# Side-chain swaps in a minibinder against a SnoaL-like polyketide cyclase

The target is a bacterial SnoaL-like polyketide cyclase.

Target sequence: MKVSALELTQLFIEEAFNKGNLSALDKIIHPNYLYRSPGNEVKGIDELKAFISAFRHGFPDLSLKIDDQVFAEDKACTSFTLTGTHMEEFMGIPATNRQVNVHGIVMSRFQDNKILEDWEVLDELSLLQQLGVVPDLS

Starting binder: MSKKEKFKEVAKEAKEKEFKTADEVKAFLKEKMPDDKISEVPLGPGRSLFYIKNGDDLVPVAFVNLQ

Predicted starting complex, target first:
């Protein structure tokens, strides 16, 4: 299981996010896949591919690096760093041409040698600050 | 005009229209791109990502945040 969870996470990050090889997800993502983060829900492989594509569109040089992982029986918690240059519109934010370096944590649950669920928190405040998009709280 | 450039132009026009609902955005996209199948990721309340499949590519064409 530890080798399988490590391999699945590495394939997910390297093939889909870093290389844009979204067809690799067909072999590693469970048919009942559910992704959640604050404000976002993504159900199934097709929606996941579209969600990743939106990130890669906004940040064509997107790169995720695994910083640390903790494994349990059917779960892994992965700490990662996301880097990229904001070259195109992303989630309603016009291109800023700024580089970003932000941290995130994802908790994954595995079933049938596939990723079944992901719960993610990305440092969105830092991301928006680095992009120069500052909420007006005054 | 390439298909990618057409998608980018339609997405810009959709943003300028300031639609009130995701259904309005979807109807607009279908009108502008009648030969393409528009799909939606309903991320959350009032938040949707619209995309099309272009061969093996999934091309984002609009993001809606109607909060």
């Amino acid at each position: 299981m530890k080798v399988s969870a490590l391999e699945l996470t590495q394939l997910f990050i390297e093939e889909a996010f870093n290389k844009g090889n979204l067809s690799a997800l067909d072999k590693i993502i469970h048919p009942n896949y559910l992704y959640r983060s604050p404000g976002n829900e993504v159900k199934g492989i097709d929606e996941l591919k579209a969600f990743i594509s939106a990130f890669r569109h906004g940040f064509p040089d997107l790169s995720l690096k695994i910083d640390d992982q903790v494994f349990a029986e059917d779960k892994a918690c992965t700490s990662f760093t996301l880097t990229g240059t904001h070259m195109e519109e992303f989630m309603g934010i016009p291109a800023t041409n700024r580089q970003v370096n932000v941290h995130g944590i994802v908790m994954s649950r595995f079933q049938d040698n596939k990723i079944l669920e992901d719960w993610e928190v990305l440092d969105e405040l830092s991301l928006l600050q680095q992009l120069g998009v500052v909420p007006d709280l005054s | 005009m390439s298909k990618k450039e057409k998608f980018k132009e339609v997405a810009k026009e959709a943003k300028e229209k300031e639609f009130k609902t995701a259904d309005e955005v979807k109807a607009f996209l279908k009108e502008k791109m009648p030969d393409d199948k528009i799909s939606e990721v309903p991320l959350g309340p009032g938040r949707s990502l619209f995309y099309i499949k272009n061969g093996d590519d999934l091309v984002p064409v609009a993001f809606v945040n109607l909060q």

All structures here are computed, and every effect on binding is judged from those models rather than measured.

## L43->I, R47->M and Y51->Q

The first candidate alters three strand residues of the starting binder, our initial baseline. L43 lies against target N40 and F51 and shares a backbone hydrogen bond with target E41. R47 hydrogen-bonds to target N40 and the G39 backbone, while Y51 rests on target A50.

Together the swaps are predicted to diminish binding sharply, and the model cannot place the binder reliably. Methionine cannot reproduce arginine's hydrogen bonds, but any of the three could be responsible.

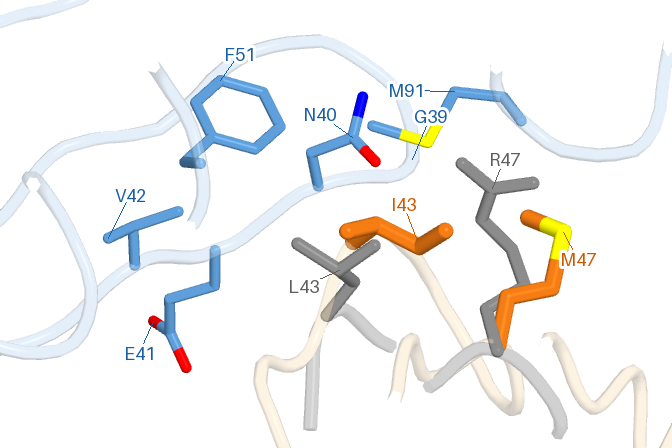
L43->I and R47->M overlaid on the baseline pose near target G39, N40 and F51, with old side chains gray, new ones orange and target residues blue. Only one of the repeated predictions is pictured each time, with dashes for its possible hydrogen bonds; the text goes by what most predictions agree on, which may be fewer bonds.

## K15->H, L43->Q and R47->A

Binder K15, on the first helix, forms a salt bridge with target E89 and a hydrogen bond to the G92 backbone. It changes along with L43 and R47, which both meet target N40.

This candidate comes out far behind in the prediction, with no dependable binding mode. Giving up two positive charges and a hydrophobic side chain at once may simply remove too much.

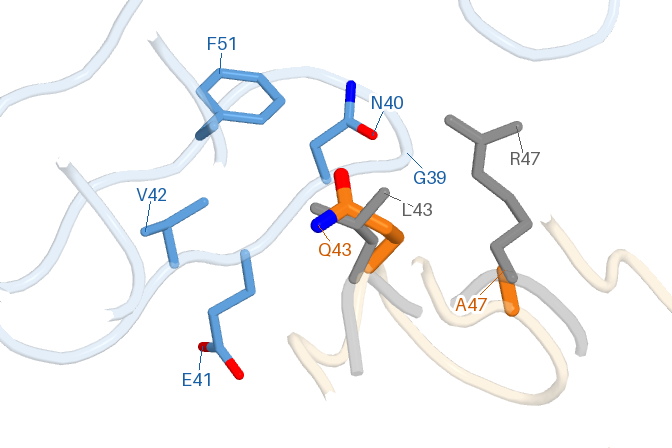
L43->Q and R47->A superimposed on the baseline pose beside target G39, N40, E41 and F51.

## V41->L, L43->I and R47->Q

Binder V41, on the first strand, leans on target E47. L43 and R47 again supply the contacts around target N40.

Mild as these swaps look, they are predicted to be severely damaging, and the docking becomes uncertain. The two aliphatic swaps keep hydrophobicity but change branching, so shape may matter here, though the lost arginine could equally explain it.

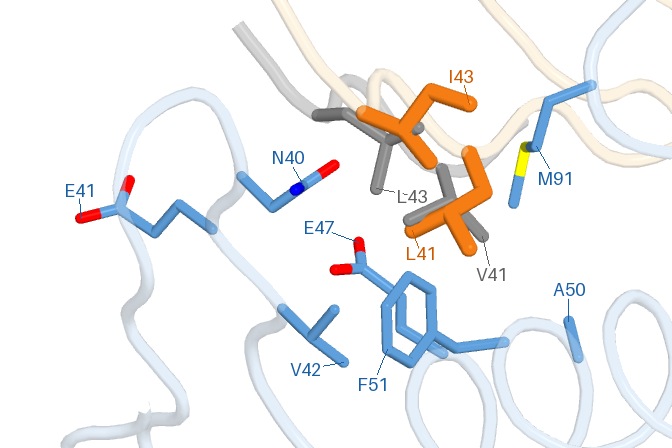
L43->I and V41->L with target N40, E41, E47 and F51.

## L49->Y

Binder L49, on the second strand, sits against A54 in a target helix. Tyrosine here is predicted to diminish binding greatly, leaving no trustworthy pose. Since this swap stands alone, a reasonable inference is that the space beside the helix cannot take a long, rigid ring.

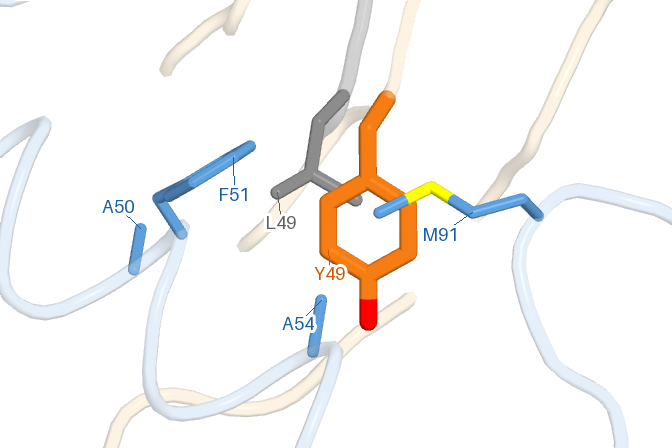
L49->Y beside target A50, F51, A54 and M91.

## V41->I, R47->L and Y51->D

In the baseline, binder V41 touches target E47, R47 bonds to target G39 and N40, and Y51 covers target A50.

The prediction puts this candidate far behind, without a settled interface. Leucine has no polar side-chain group, and aspartate would bring negative charge near target D46 and E47. Either could hurt, but their effects are not separated.

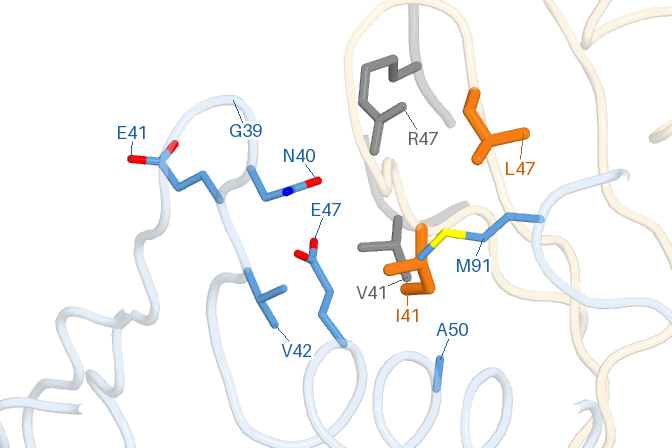
V41->I and R47->L near target G39, N40, E47 and A50.

## K8->E, E40->R and F63->V

Binder K8 pairs with target E88 in a salt bridge, E40 just grazes target E47, and F63 on the third strand lies against target M91.

A large loss of binding is predicted, and the complex is poorly defined. Glutamate at position 8 may repel target E88, and valine may fall short of M91. Whatever the arginine does is hidden by its companions.

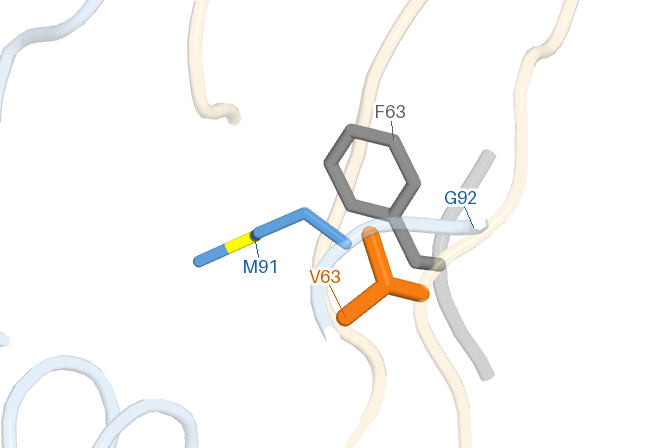
F63->V overlaid on the baseline pose next to target M91 and G92.

## L43->F, L49->A and Y51->F

These binder residues provide neighbouring nonpolar contacts: L43 with target F51, L49 with target A54 and Y51 with target A50.

The combination is predicted to be very damaging, and no convincing arrangement emerges. Adding bulk at one site and removing it at another probably spoils the fit, even though all three side chains are nonpolar.

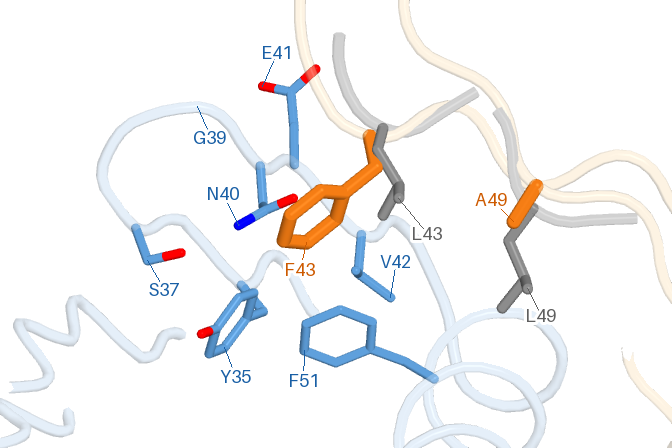
L43->F and L49->A on the baseline pose, with target residues including N40, E41 and F51.

## L43->D

Here the binder leucine against target N40 and F51 changes alone. The candidate falls far behind in the prediction and lacks a reliable pose. Aspartate could in principle keep the backbone bond to target E41, so the likelier problem is burying a charge against an aromatic ring.

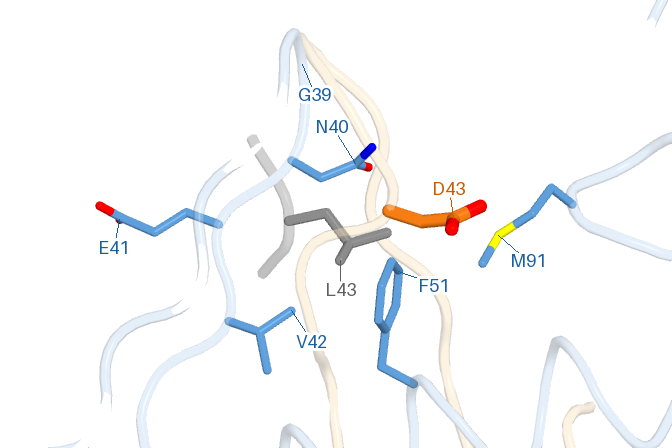
L43->D superimposed on the baseline pose near target N40, E41 and F51.

## P42->K, G44->A and F63->I

Binder P42 brushes target E41 and E47, G44 skims target G39, and F63 contacts target M91.

These swaps are predicted to diminish binding strongly, with the binder's placement left unresolved. Proline and glycine have unusual backbone preferences, so replacing them may disturb L43 between them. Losing the ring at position 63 is another possible cause.

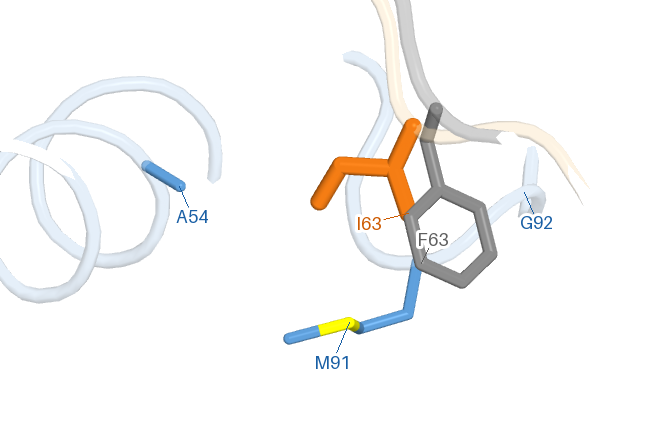
F63->I with target A54, M91 and G92.

## L43->F, L58->G and P60->A

Alongside L43, which meets target N40 and F51, this candidate changes the binder's third strand. There L58 contacts target K49 and A50, and P60 contacts target H57.

It comes out far behind in the prediction, with no credible docking. Glycine and alanine would strip surface from the contact with the target helix, but the phenylalanine may also be at fault.

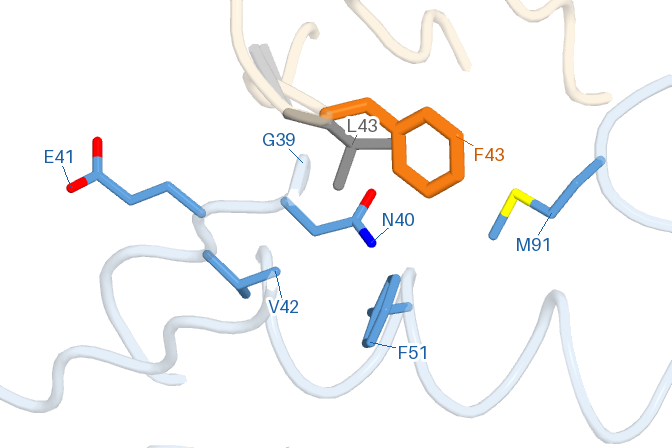
L43->F laid onto the baseline pose by target N40, E41, F51 and M91.

## L43->F

Now phenylalanine alone replaces the binder leucine beside target N40 and F51. It is predicted to be highly damaging, and the model finds no firm pose. Hydrophobicity is apparently not enough: the ring may crowd the site and disrupt the backbone pairing with target E41. This swap could by itself account for both earlier combinations containing it.

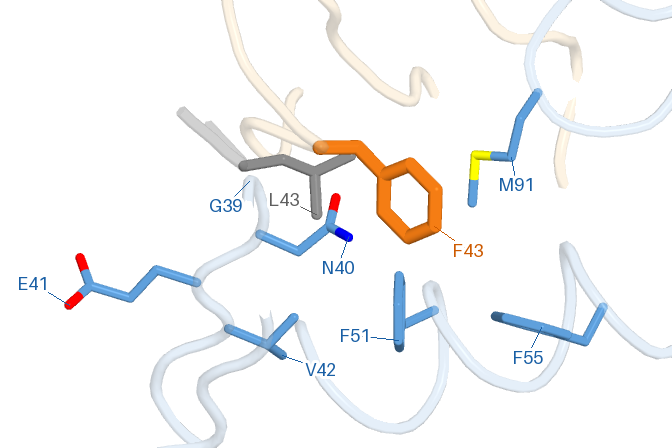
L43->F overlaid on the baseline pose among target N40, V42, F51 and F55.

## L58->Y

Binder L58 rests on K49 and A50 of the target helix. Tyrosine in its place is predicted to boost binding greatly, and this candidate becomes the baseline.

Y58 keeps both contacts, reaches target L22 and D46, and hydrogen-bonds to D46. Its backbone also forms a hydrogen bond with target S53. The site probably suits tyrosine because it offers both nonpolar surface for the ring and a carboxylate for the hydroxyl.

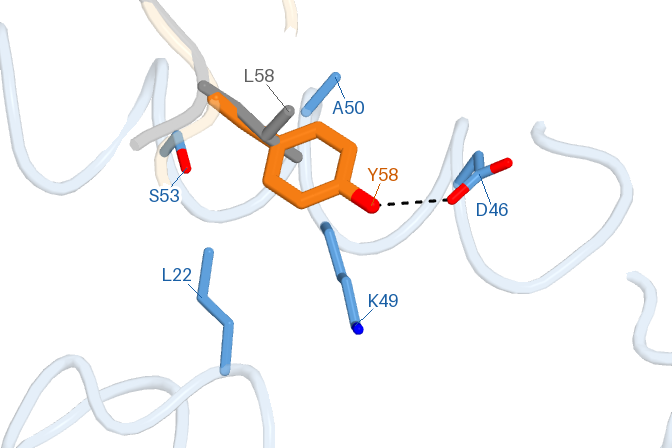
L58->Y with target L22, D46, K49, A50 and S53.

## L43->F with Y58 in place

In the new baseline, binder L43 still touches target N40 and F51 and pairs with the target E41 backbone. Phenylalanine is again predicted to diminish binding steeply, leaving the pose in doubt. The gain on the third strand seemingly cannot offset a poor fit on the first.

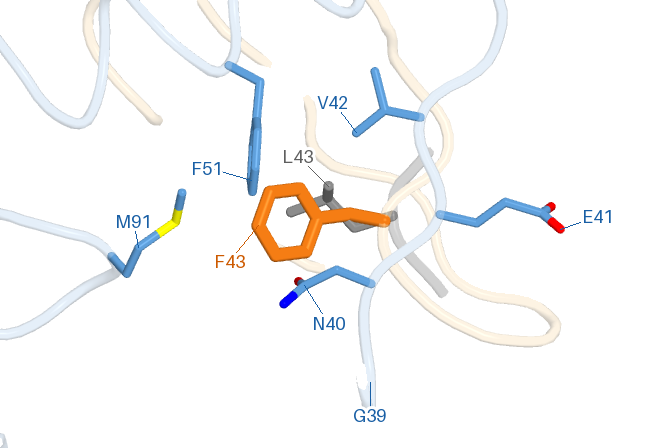
L43->F superimposed on the baseline pose near target N40, E41 and F51.

## E40->N

Binder E40 makes only glancing contact with target E47. Asparagine is predicted to be tolerated, with essentially no change, so the baseline keeps glutamate. The new side chain is just as peripheral, which suggests that this negative charge matters little.

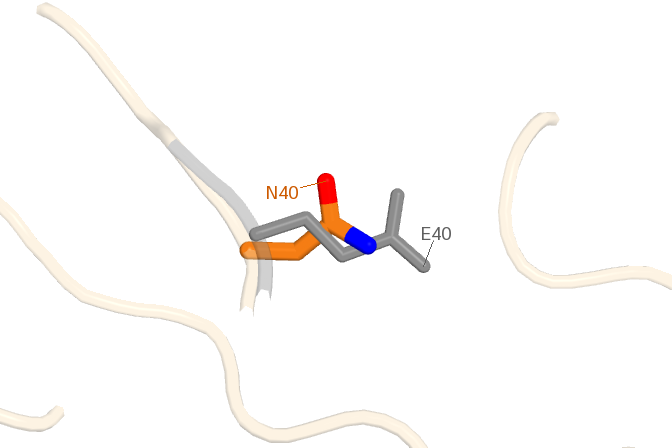
E40->N, with no target residue near enough to be drawn.

## K8->R, K15->Q and D36->E

Binder K8 forms its salt bridge with target E88, while K15 in this baseline only brushes target G92. D36, in a binder loop, has no lasting contact with the target.

The trio comes out ahead in the prediction, and all three swaps join Y58 in the baseline. R8 leaves target E88 to lie against target H57 and hydrogen-bond to it. Q15 contacts target E89, E36 stays out of the interface, and Y58 loses touch with target L22. The new helix contacts plausibly explain the gain, although no single swap can be credited.

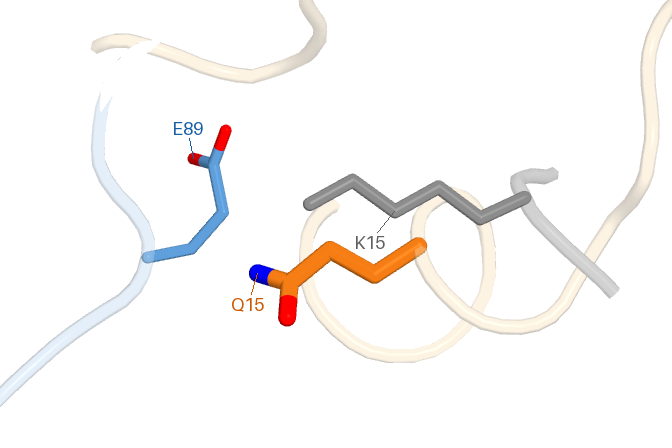
K15->Q beside target E89, with the previous binder laid onto the new pose.

## L43->Y

Binder L43 retains its contacts with target N40 and F51 and its backbone bond to target E41. Tyrosine is predicted to be severely damaging and gives no reliable complex, so leucine stays. As with phenylalanine, the ring is probably too bulky for this spot.

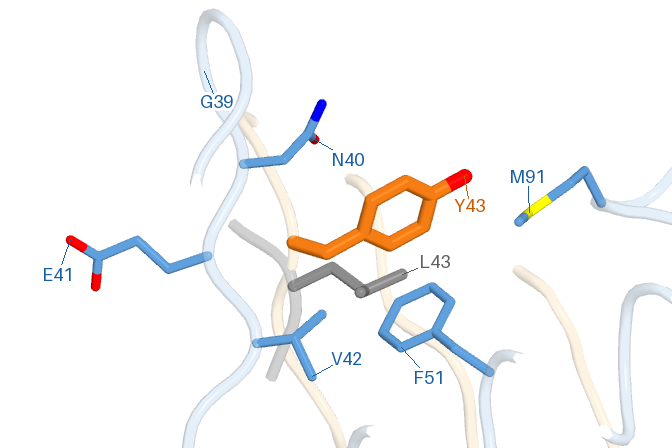
L43->Y near target N40, E41, F51 and M91.

## The resulting design

The best design carries L58->Y, K8->R, K15->Q and D36->E. It comes out far ahead of the starting binder in the prediction, with a confidently modelled interface.

Final sequence: MSKKEKFREVAKEAQEKEFKTADEVKAFLKEKMPDEKISEVPLGPGRSLFYIKNGDDYVPVAFVNLQ

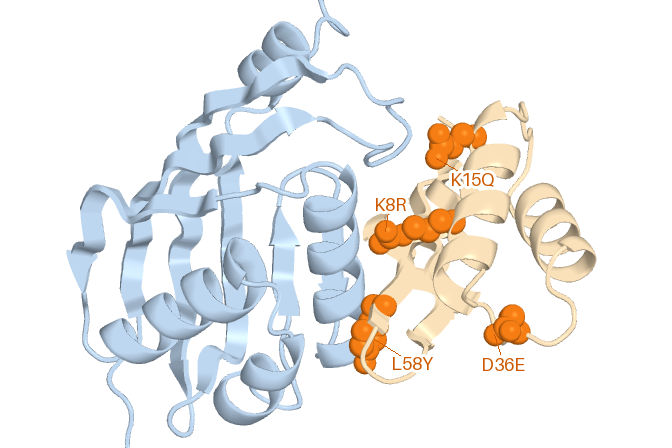
The whole final complex, with the target pale blue, the binder pale orange and side chains that differ from the start as orange spheres.

## What this target wants

The predictions favor leucine at binder position 43, against target N40 and F51, with its backbone paired to target E41. Aspartate, phenylalanine and tyrosine each diminish predicted binding on their own. Binder position 49, beside target A50 and A54, likewise prefers leucine to tyrosine.

The aromatic ring belongs at binder position 58, where tyrosine covers target K49 and A50 and hydrogen-bonds to D46. On the binder helix, the models favor R8 against target H57 and Q15 against target E89, though these were tested only together with E36. Binder position 40 accepts glutamate or asparagine.

The remaining contacts come from binder V41 on target E47, R47 bonding to target G39 and N40, Y51 on target A50, P60 on target S53, A54 and H57, and F63 on target M91 and G92. These changed only in combinations, all predicted to be damaging, so keeping them is prudent, though none is shown to be essential. Above all, the predictions favor preserving the aliphatic core, avoiding acid or rings at position 43, and gaining contacts around its edge.